A glutamate on a loop of the target, a baseplate assembly protein from Caproicibacterium, presented an exposed negative charge to the binder, a nanobody of 113 residues. All structures and binding effects described here were calculated, and none was measured.

Target sequence: MLNQLLQAAPVQEPAQMGKITGAANVQTLTDYAGVQMCAPWGVRWRAPDGTRAVLLKTEDGVVCTGVPFDGTTLQPGELLLCAEGGAQIYLKANGEVVINGQTFPAVKQERANGNSN

Starting nanobody: QVQLVESGGGLVQPGRSLRLSCAASGYTVSNKRIAWYRQAPGKQRELVASISDGDELRYADSVKGRFTISRDNGKNTVYLQMNSLKPEDTAVYYCNVDFTPYWGQGTQVTVSS

Backbone model:
């Protein structure tokens, strides 16, 4: 009875914060290797060393779920892709797209069907 | 909204030093990634130095040992100490905090005899 209770569930570890030290390496109090990155399908990223990372333990190993950032950098309804060298793709809430500082206007709404003149 | 104002640039002779400052408003610099970039006429913007959100320092090879990035949380200000300046360091310098898409005007550094 007591041994079964002590083995009933391992203590769940919270998500851990770590520091990226390589392509699949993250340092916490314990150094992890073979860490896989989670991202939307088709998106690949490699953060520079020293970037903070959020780690979760899964049945298939430790995964990096992402890199925290301060949401106050953007306005509601905006998206930003950025890279270490300063490249940016910035989708504004008003529909404008800014690529490396060059603004592309929002798609204008076409006339309704049947408006030929 | 985030605003960044760079200052401290100027015309200096080779071998001299400058200290650039970047005042941030609407955003704190503490515990954030901070970086300095530069852009010479006709060239792409390049990363010069950064402090990661994990406090790791990185420098472009061309400036290692000469430049030092730092921050002062009390003044909400980012610095770039530039020593032993060379003509190839001539550029407009920009700071950036946490990849904000809002860039300042930059500060011009010109190194020439």
């Amino acid at each position: 009875m007591l041994n079964q209770l002590l083995q009933a569930a391992p203590v769940q570890e919270p998500a851990q914060m770590g520091k990226i030290t390589g392509a699949a390496n993250v340092q916490t109090l314990t150094d992890y290797a073979g860490v896989q990155m989670c991202a939307p399908w088709g998106v690949r990223w490699r953060a520079p060393d020293g970037t903070r990372a959020v780690l979760l333990k899964t049945e298939d190993g430790v995964v990096c779920t992402g890199v925290p950032f301060d949401g106050t950098t953007l306005q509601p309804g905006e998206l930003l892709l950025c890279a270490e060298g300063g490249a940016q793709i910035y989708l504004k809430a008003n529909g404008e797209v800014v690529i490396n500082g060059q603004t592309f206007p929002a798609v204008k709404q076409e006339r309704a069907n049947g408006n030929s003149n | 909204q985030v605003q960044l104002v760079e200052s401290g640039g100027g015309l200096v002779q080779p071998g001299r030093s400058l200290r650039l400052s970047c005042a941030a408003s609407g955003y704190t610099v503490s515990n954030k990634r901070i970086a300095w970039y530069r852009q010479a006429p006709g060239k792409q913007r390049e990363l010069v130095a950064s402090i990661s959100d994990g406090d790791e320092l990185r420098y472009a090879d061309s400036v290692k040992g000469r430049f030092t990035i730092s921050r002062d949380n009390g003044k909400n200000t980012v610095y770039l100490q530039m020593n032993s300046l060379k003509p190839e360091d001539t550029a407009v310098y920009y700071c950036n905090v946490d990849f904000t898409p809002y860039w300042g005007q930059g500060t011009q550094v010109t190194v020439s005899s």

Numbering runs sequentially along each chain rather than by an antibody scheme. In the starting model, that glutamate, target Glu84, formed a salt bridge with nanobody Arg33. CDR1 also met target Asp70, CDR2 lay against target Gly50 and Arg52, and CDR3 reached target Leu80, Cys82, Gln88 and Tyr90. Each variant was made from the best design so far, called the parent, and compared with it. All mutations were in the nanobody.

## Positions 27 and 33

Mutating tyrosine 27 to serine and arginine 33 to lysine in CDR1 was predicted to be neutral. Tyr27 had rested on target Asp70 and hydrogen-bonded to Thr73, whereas serine bonded to Thr72. Lys33 scarcely reached target Glu84, but nanobody Arg58 took over the salt bridge, perhaps compensating. The starting design remained the parent.

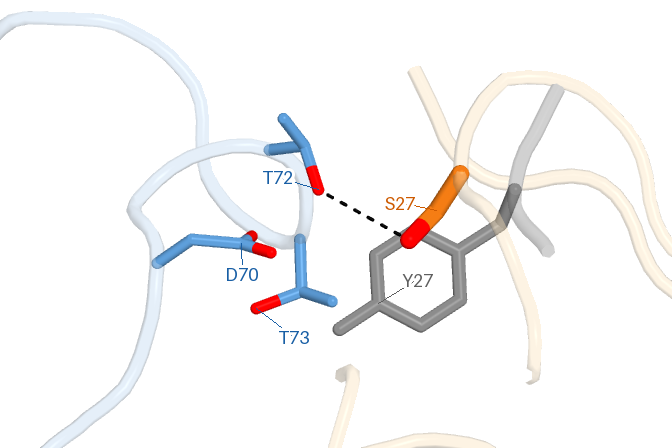
Tyrosine 27 to serine beside target Asp70, Thr72 and Thr73, with the old side chain gray, the new one orange and target residues blue. Dashes in these pictures mark polar contacts in a single prediction; the text follows the consensus of the predictions, so the two can differ.

## Positions 52 and 101

Serine 52 to threonine in CDR2, with proline 101 to glutamine in CDR3, was predicted to be beneficial. Threonine kept serine's contacts with target Gly50. Proline had lain against target Leu74, Leu80 and Tyr90; glutamine gave up Leu74 but added hydrogen bonds to Tyr90 and the Thr73 backbone, which proline's ring cannot make. Nanobody Gly54 and Glu56 also engaged target Lys19. Neither mutation could be credited alone, and both passed into the new parent.

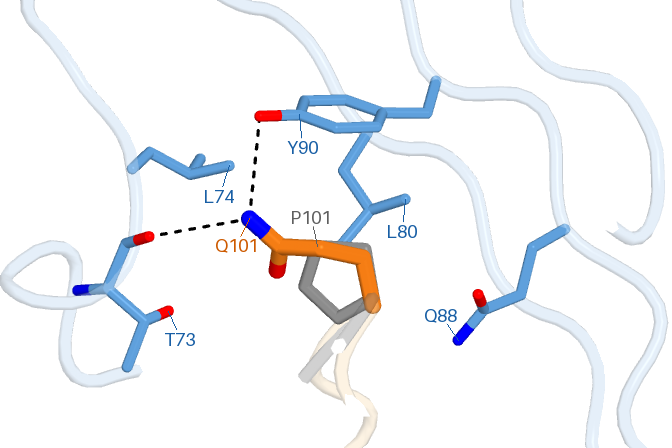
Proline 101 to glutamine among target Thr73, Leu74, Leu80 and Tyr90.

## Position 54

Changing glycine 54 to alanine in CDR2 left the ranking essentially unchanged. Alanine kept the backbone hydrogen bond to target Gly50 and traded the one to Lys19 for packing against both residues. A methyl group apparently fitted without net advantage, and glycine was retained.

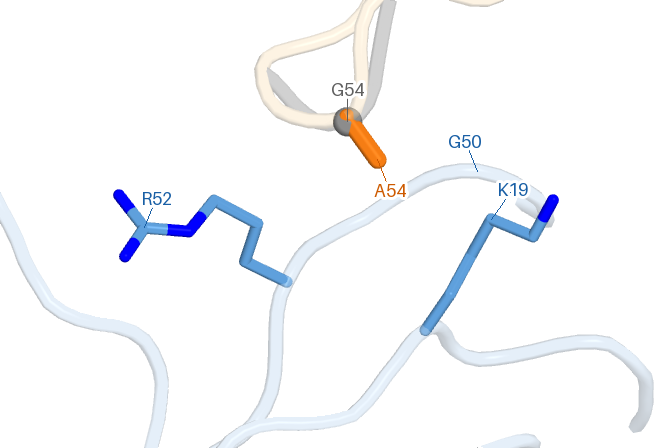
Glycine 54 to alanine near target Lys19, Gly50 and Arg52.

## Positions 27 and 54

The variant combining tyrosine 27 to histidine and glycine 54 to glutamine ranked lower. Histidine covered target Asp70 and Thr73 as tyrosine had. Glutamine touched target Lys19, Gly50 and Arg52 but lost glycine's backbone hydrogen bonds, suggesting that a long side chain held the loop away. Nanobody Tyr102 also left target Thr73.

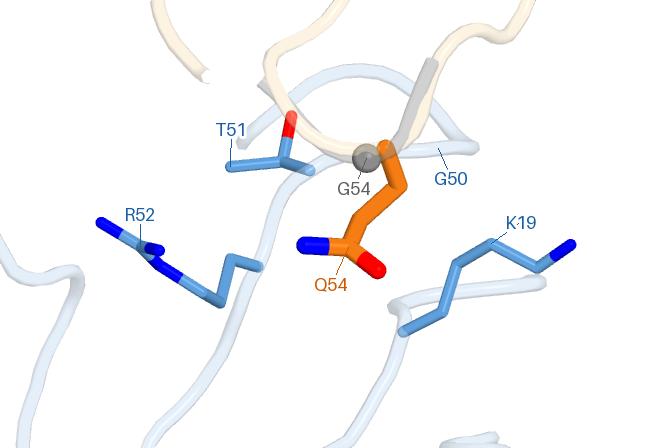
Glycine 54 to glutamine against target Lys19, Gly50 and Arg52.

## Positions 56 and 58

Glutamate 56 to arginine and arginine 58 to asparagine, both in CDR2, were together disfavored by the calculation. Reversing the charge at 56 exchanged a salt bridge with target Lys19 for one with Asp49. The shorter Asn58 lost arginine's packing on target Pro48. The new ion pair evidently did not repay these losses.

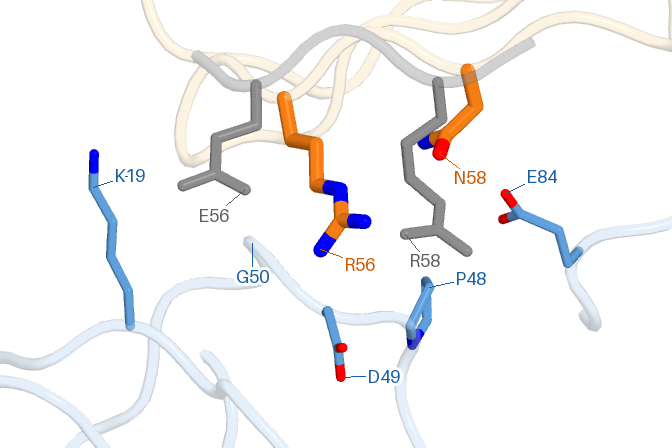
Glutamate 56 to arginine and arginine 58 to asparagine near target Lys19, Pro48 and Asp49.

## Positions 96 and 101

In CDR3, asparagine 96 to aspartate with glutamine 101 to asparagine was predicted to be deleterious. Asn96 had only grazed target Gln88, whereas Gln101 had bonded to target Thr73 and Tyr90. Neither replacement held a stable contact, and the modelled pose shifted. Asparagine is a methylene shorter than glutamine and may have lacked the reach.

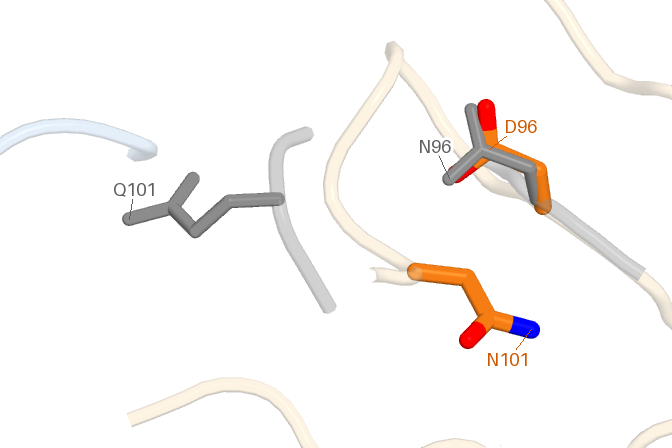
Glutamine 101 to asparagine and asparagine 96 to aspartate, with the old binder laid onto the new pose and no target residue close enough to draw.

## Positions 56 and 101

Mutating glutamate 56 to serine and glutamine 101 to serine lowered the ranking. Ser56 lost the salt bridge to target Lys19 and only brushed that surface. Ser101 still touched target Tyr90, but glutamine's hydrogen bonds and its contact with Leu80 were gone. Both side chains were probably too short.

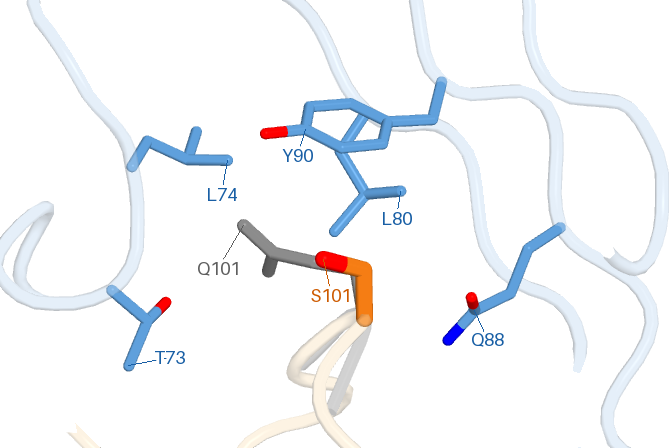
Glutamine 101 to serine near target Thr73, Leu80 and Tyr90.

## Positions 54 and 56

Glycine 54 to proline with glutamate 56 to glycine was predicted to be strongly deleterious. Both positions lost their hold on target Lys19 and Gly50, and nanobody Thr52 lost its hydrogen bond to Gly50. Proline restricts the backbone and has no amide hydrogen, while glycine offers no side chain for packing, so either could have unseated CDR2.

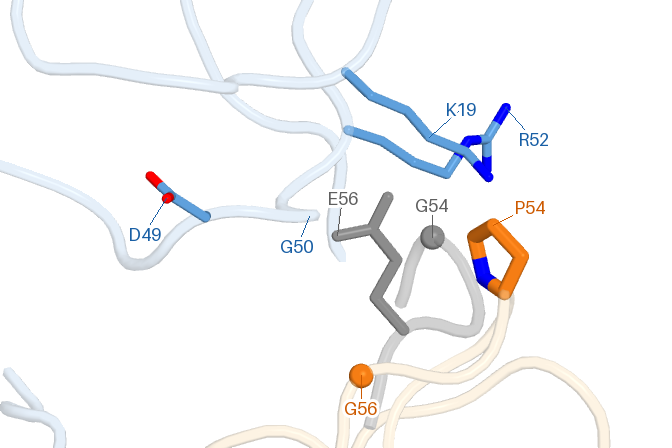
Glutamate 56 to glycine and glycine 54 to proline near target Lys19, Asp49 and Gly50.

## Position 53

The single mutation aspartate 53 to asparagine in CDR2 was favored by the calculation. Like aspartate, asparagine lay against target Arg52 and hydrogen-bonded to its backbone. Nanobody Arg58 and Asp98 gained bonds to the backbones of target Asp49 and Asp70, respectively. A neutral amide may suit a backbone partner because it costs less to strip of water than a carboxylate. This variant became the parent.

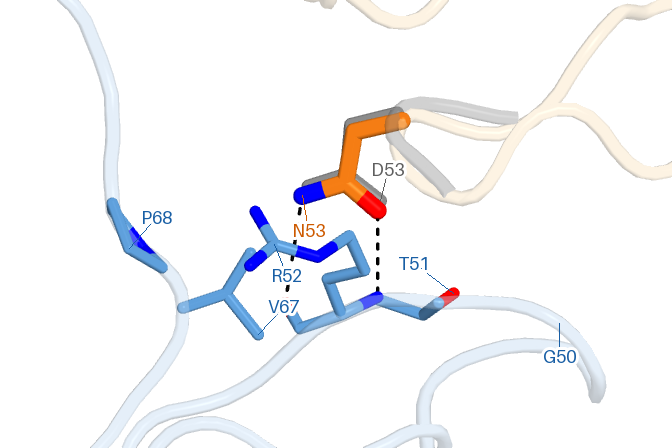
Aspartate 53 to asparagine beside target Gly50, Thr51 and Arg52.

## Positions 54 and 58

With glycine 54 to valine and arginine 58 to histidine, the design ranked far lower. Valine pressed on target Lys19, Gly50 and Arg52 in place of glycine's backbone hydrogen bonds. Histidine kept the bond to target Asp49 but left Pro48. The glutamine and proline variants had lost the same bonds at 54, consistent with little room beyond alanine, although each carried a second mutation.

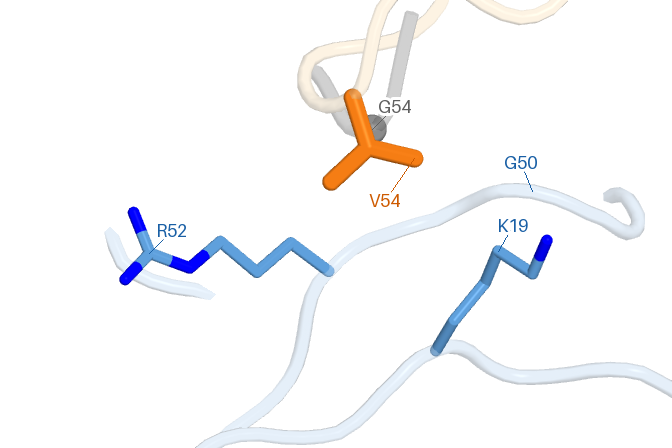
Glycine 54 to valine against target Lys19, Gly50 and Arg52.

## Positions 27 and 56

Tyrosine 27 to histidine, paired with glutamate 56 to arginine, was predicted to be deleterious. Histidine preserved the packing and added a hydrogen bond to target Asp70. Arg56, however, abandoned target Lys19 and lay on Asp49 and Gly50 without a salt bridge, possibly repelled by the lysine. Nanobody Tyr102 again lost target Thr73.

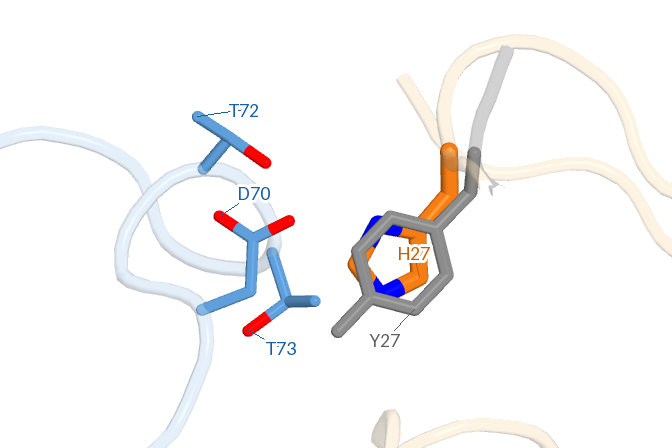
Tyrosine 27 to histidine beside target Asp70, Thr72 and Thr73.

## Positions 52 and 101

The calculation disfavored threonine 52 to serine combined with glutamine 101 to serine. Lacking threonine's methyl group, Ser52 still bonded to target Gly50 but no longer packed against it. Ser101 touched target Leu80 and Tyr90 but missed the Thr73 backbone, again suggesting that glutamine's length mattered.

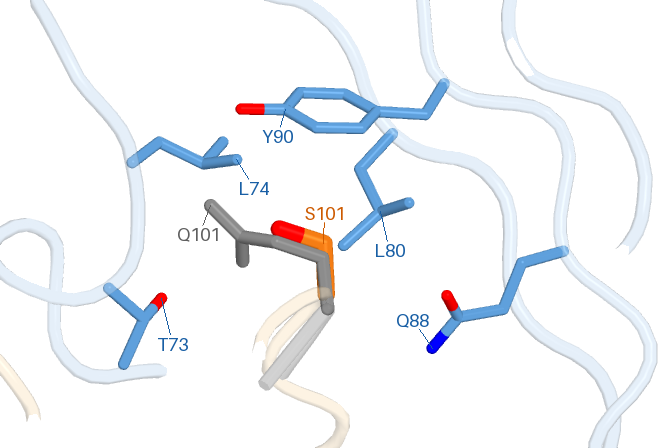
Glutamine 101 to serine among target Thr73, Leu74, Leu80 and Tyr90.

## Positions 56 and 99

Glutamate 56 to valine in CDR2, with phenylalanine 99 to tyrosine in CDR3, ranked higher. Valine kept the packing on target Lys19 and Gly50, so the salt bridge appeared dispensable. Tyrosine retained phenylalanine's contact with target Cys82 and also reached Glu84, where its hydroxyl could donate a hydrogen bond to the carboxylate. Their separate contributions were unresolved, and both entered the new parent.

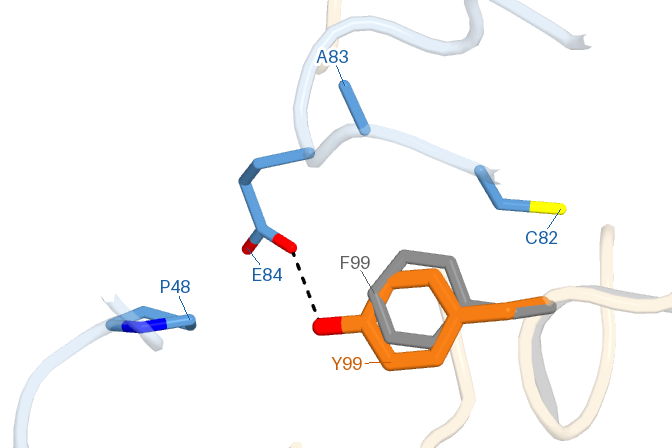
Phenylalanine 99 to tyrosine near target Cys82 and Glu84.

## Positions 56 and 100

Valine 56 to arginine with threonine 100 to serine in CDR3 was disfavored. Arginine once more moved from target Lys19 toward Asp49. Serine kept threonine's contact with target Thr73 and its backbone bond to Gln88. The visible change therefore lay at 56, though a cost from the missing methyl group at 100 could not be excluded.

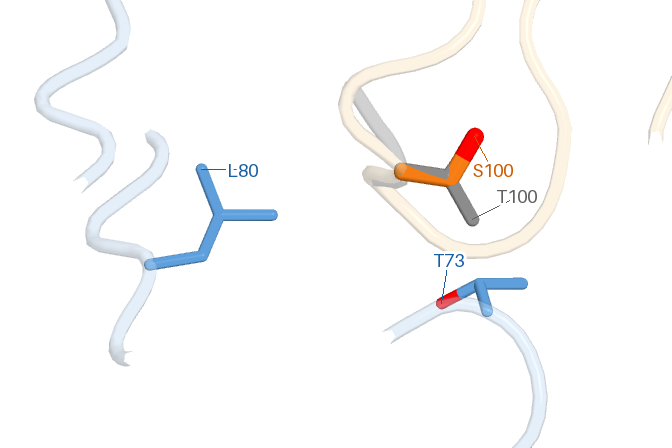
Threonine 100 to serine near target Thr73 and Leu80.

## Positions 98 and 99

Together, aspartate 98 to glycine and tyrosine 99 to leucine in CDR3 were strongly disfavored by the calculation. Glycine lost the hydrogen bond to the target Asp70 backbone, and leucine touched target Cys82 but not Glu84. Framework Tyr37 also came away from target Gly85 and Gly86. Removing polar anchors while adding flexibility may have loosened the loop.

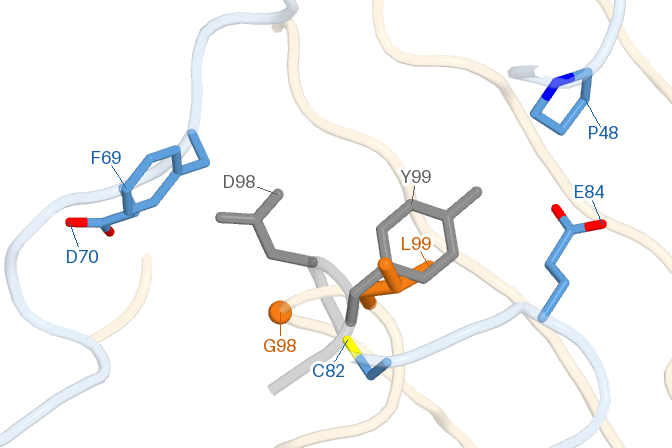
Tyrosine 99 to leucine and aspartate 98 to glycine near target Asp70, Cys82 and Glu84.

## Position 99

On its own, tyrosine 99 to glutamate was predicted to be deleterious. Glutamate still met target Cys82 but lost the packing and hydrogen bond with Glu84, whose salt bridge switched from nanobody Arg33 to Arg58. Replacing an aromatic donor with a like charge probably suited this acidic spot poorly.

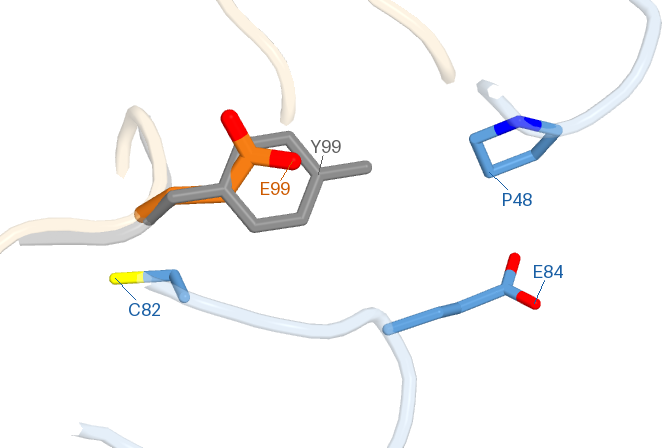
Tyrosine 99 to glutamate near target Pro48, Cys82 and Glu84.

## Positions 53 and 99

Asparagine 53 to histidine with tyrosine 99 to phenylalanine ranked much lower. Histidine lay against target Arg52 and Pro68 without asparagine's backbone hydrogen bond. Phenylalanine still covered target Cys82 and Glu84 but had no hydroxyl to bond with the latter. Packing apparently could not replace these hydrogen bonds.

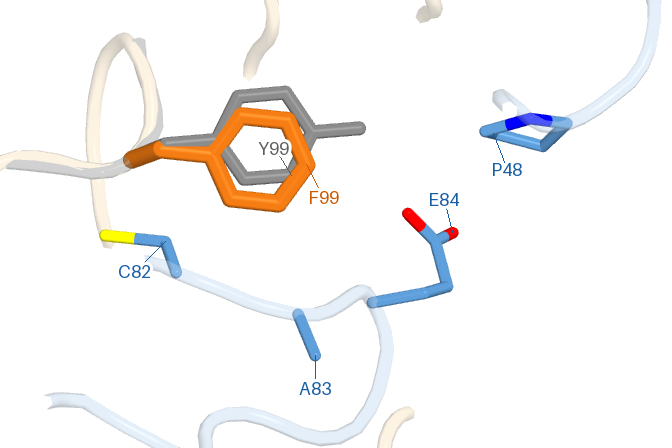
Tyrosine 99 to phenylalanine beside target Cys82 and Glu84.

## Positions 58 and 100

Arginine 58 to lysine and threonine 100 to phenylalanine gave a lower-ranking variant. Lysine bonded to the target Asp49 backbone but no longer covered Pro48. Phenylalanine kept threonine's contacts with target Thr73 and Gln88, yet nanobody Asp98 lost its bond to target Asp70 and Tyr102 left Thr73. The bulky ring may have displaced its neighbors.

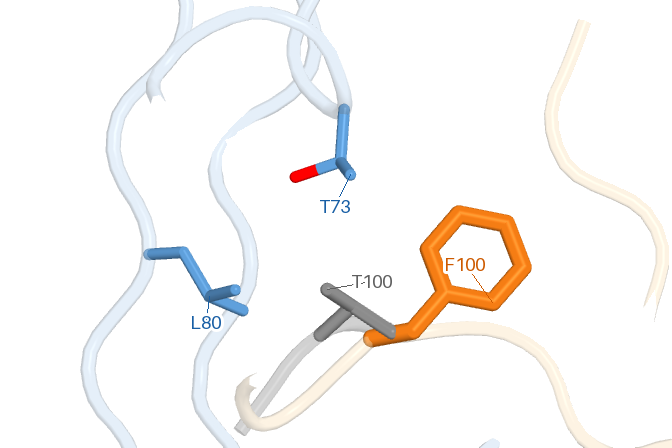
Threonine 100 to phenylalanine near target Thr73 and Leu80.

## Positions 53 and 102

Asparagine 53 to tryptophan with tyrosine 102 to alanine in CDR3 was predicted to be highly deleterious. In the parent, Asn53 had bonded to the target Arg52 backbone and Tyr102 to that of Thr73. The variant could not be placed reliably, so its contacts offered no explanation. Crowding at 53 and a lost ring at 102 were both plausible causes.

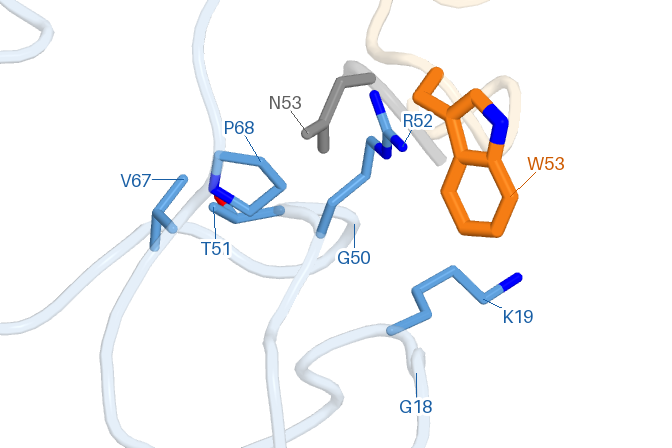
Asparagine 53 to tryptophan near target Thr51, Arg52 and Pro68.

## The resulting design

The best design carried serine 52 to threonine, aspartate 53 to asparagine, glutamate 56 to valine, phenylalanine 99 to tyrosine and proline 101 to glutamine. It ranked far higher than the starting nanobody, and its interface was predicted with moderate confidence.

Final nanobody: QVQLVESGGGLVQPGRSLRLSCAASGYTVSNKRIAWYRQAPGKQRELVASITNGDVLRYADSVKGRFTISRDNGKNTVYLQMNSLKPEDTAVYYCNVDYTQYWGQGTQVTVSS

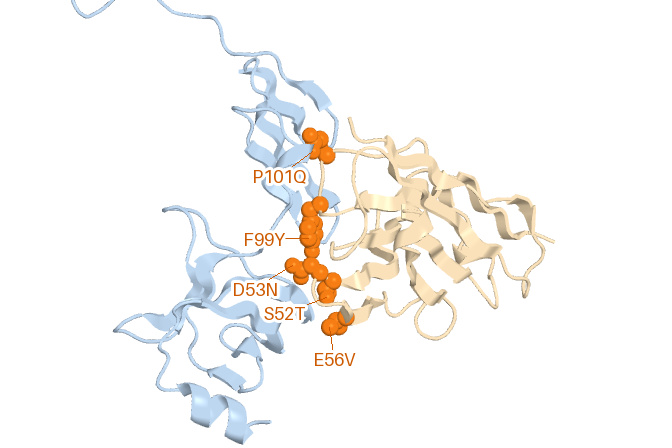
The whole final complex, with the target pale blue, the binder pale orange and side chains that differ from the start as orange spheres.

The predictions favored a compact CDR2 that hydrogen-bonded to the target backbone around Gly50 and Arg52. This meant threonine at nanobody position 52, a small neutral amide at 53, and glycine or alanine at 54. Valine at 56 sufficed to cover target Lys19, and arginine at 58 spanned target Pro48 and Asp49.

In CDR3, they favored tyrosine at 99, an aromatic donor reaching target Cys82 and Glu84, and glutamine at 101, long enough to link target Thr73 and Tyr90. Nanobody Asp98, Thr100 and Tyr102 supported this loop against target Asp70, Gln88 and Thr73, while the CDR1 pair Tyr27 and Arg33 tolerated joint replacement.

The calculation disfavored an acid at 99. It also disfavored variants with large rings at 53 or 100, anything bigger than alanine at 54, arginine or very small residues at 56, or shorter polar side chains at 101, although these were seen only alongside other mutations.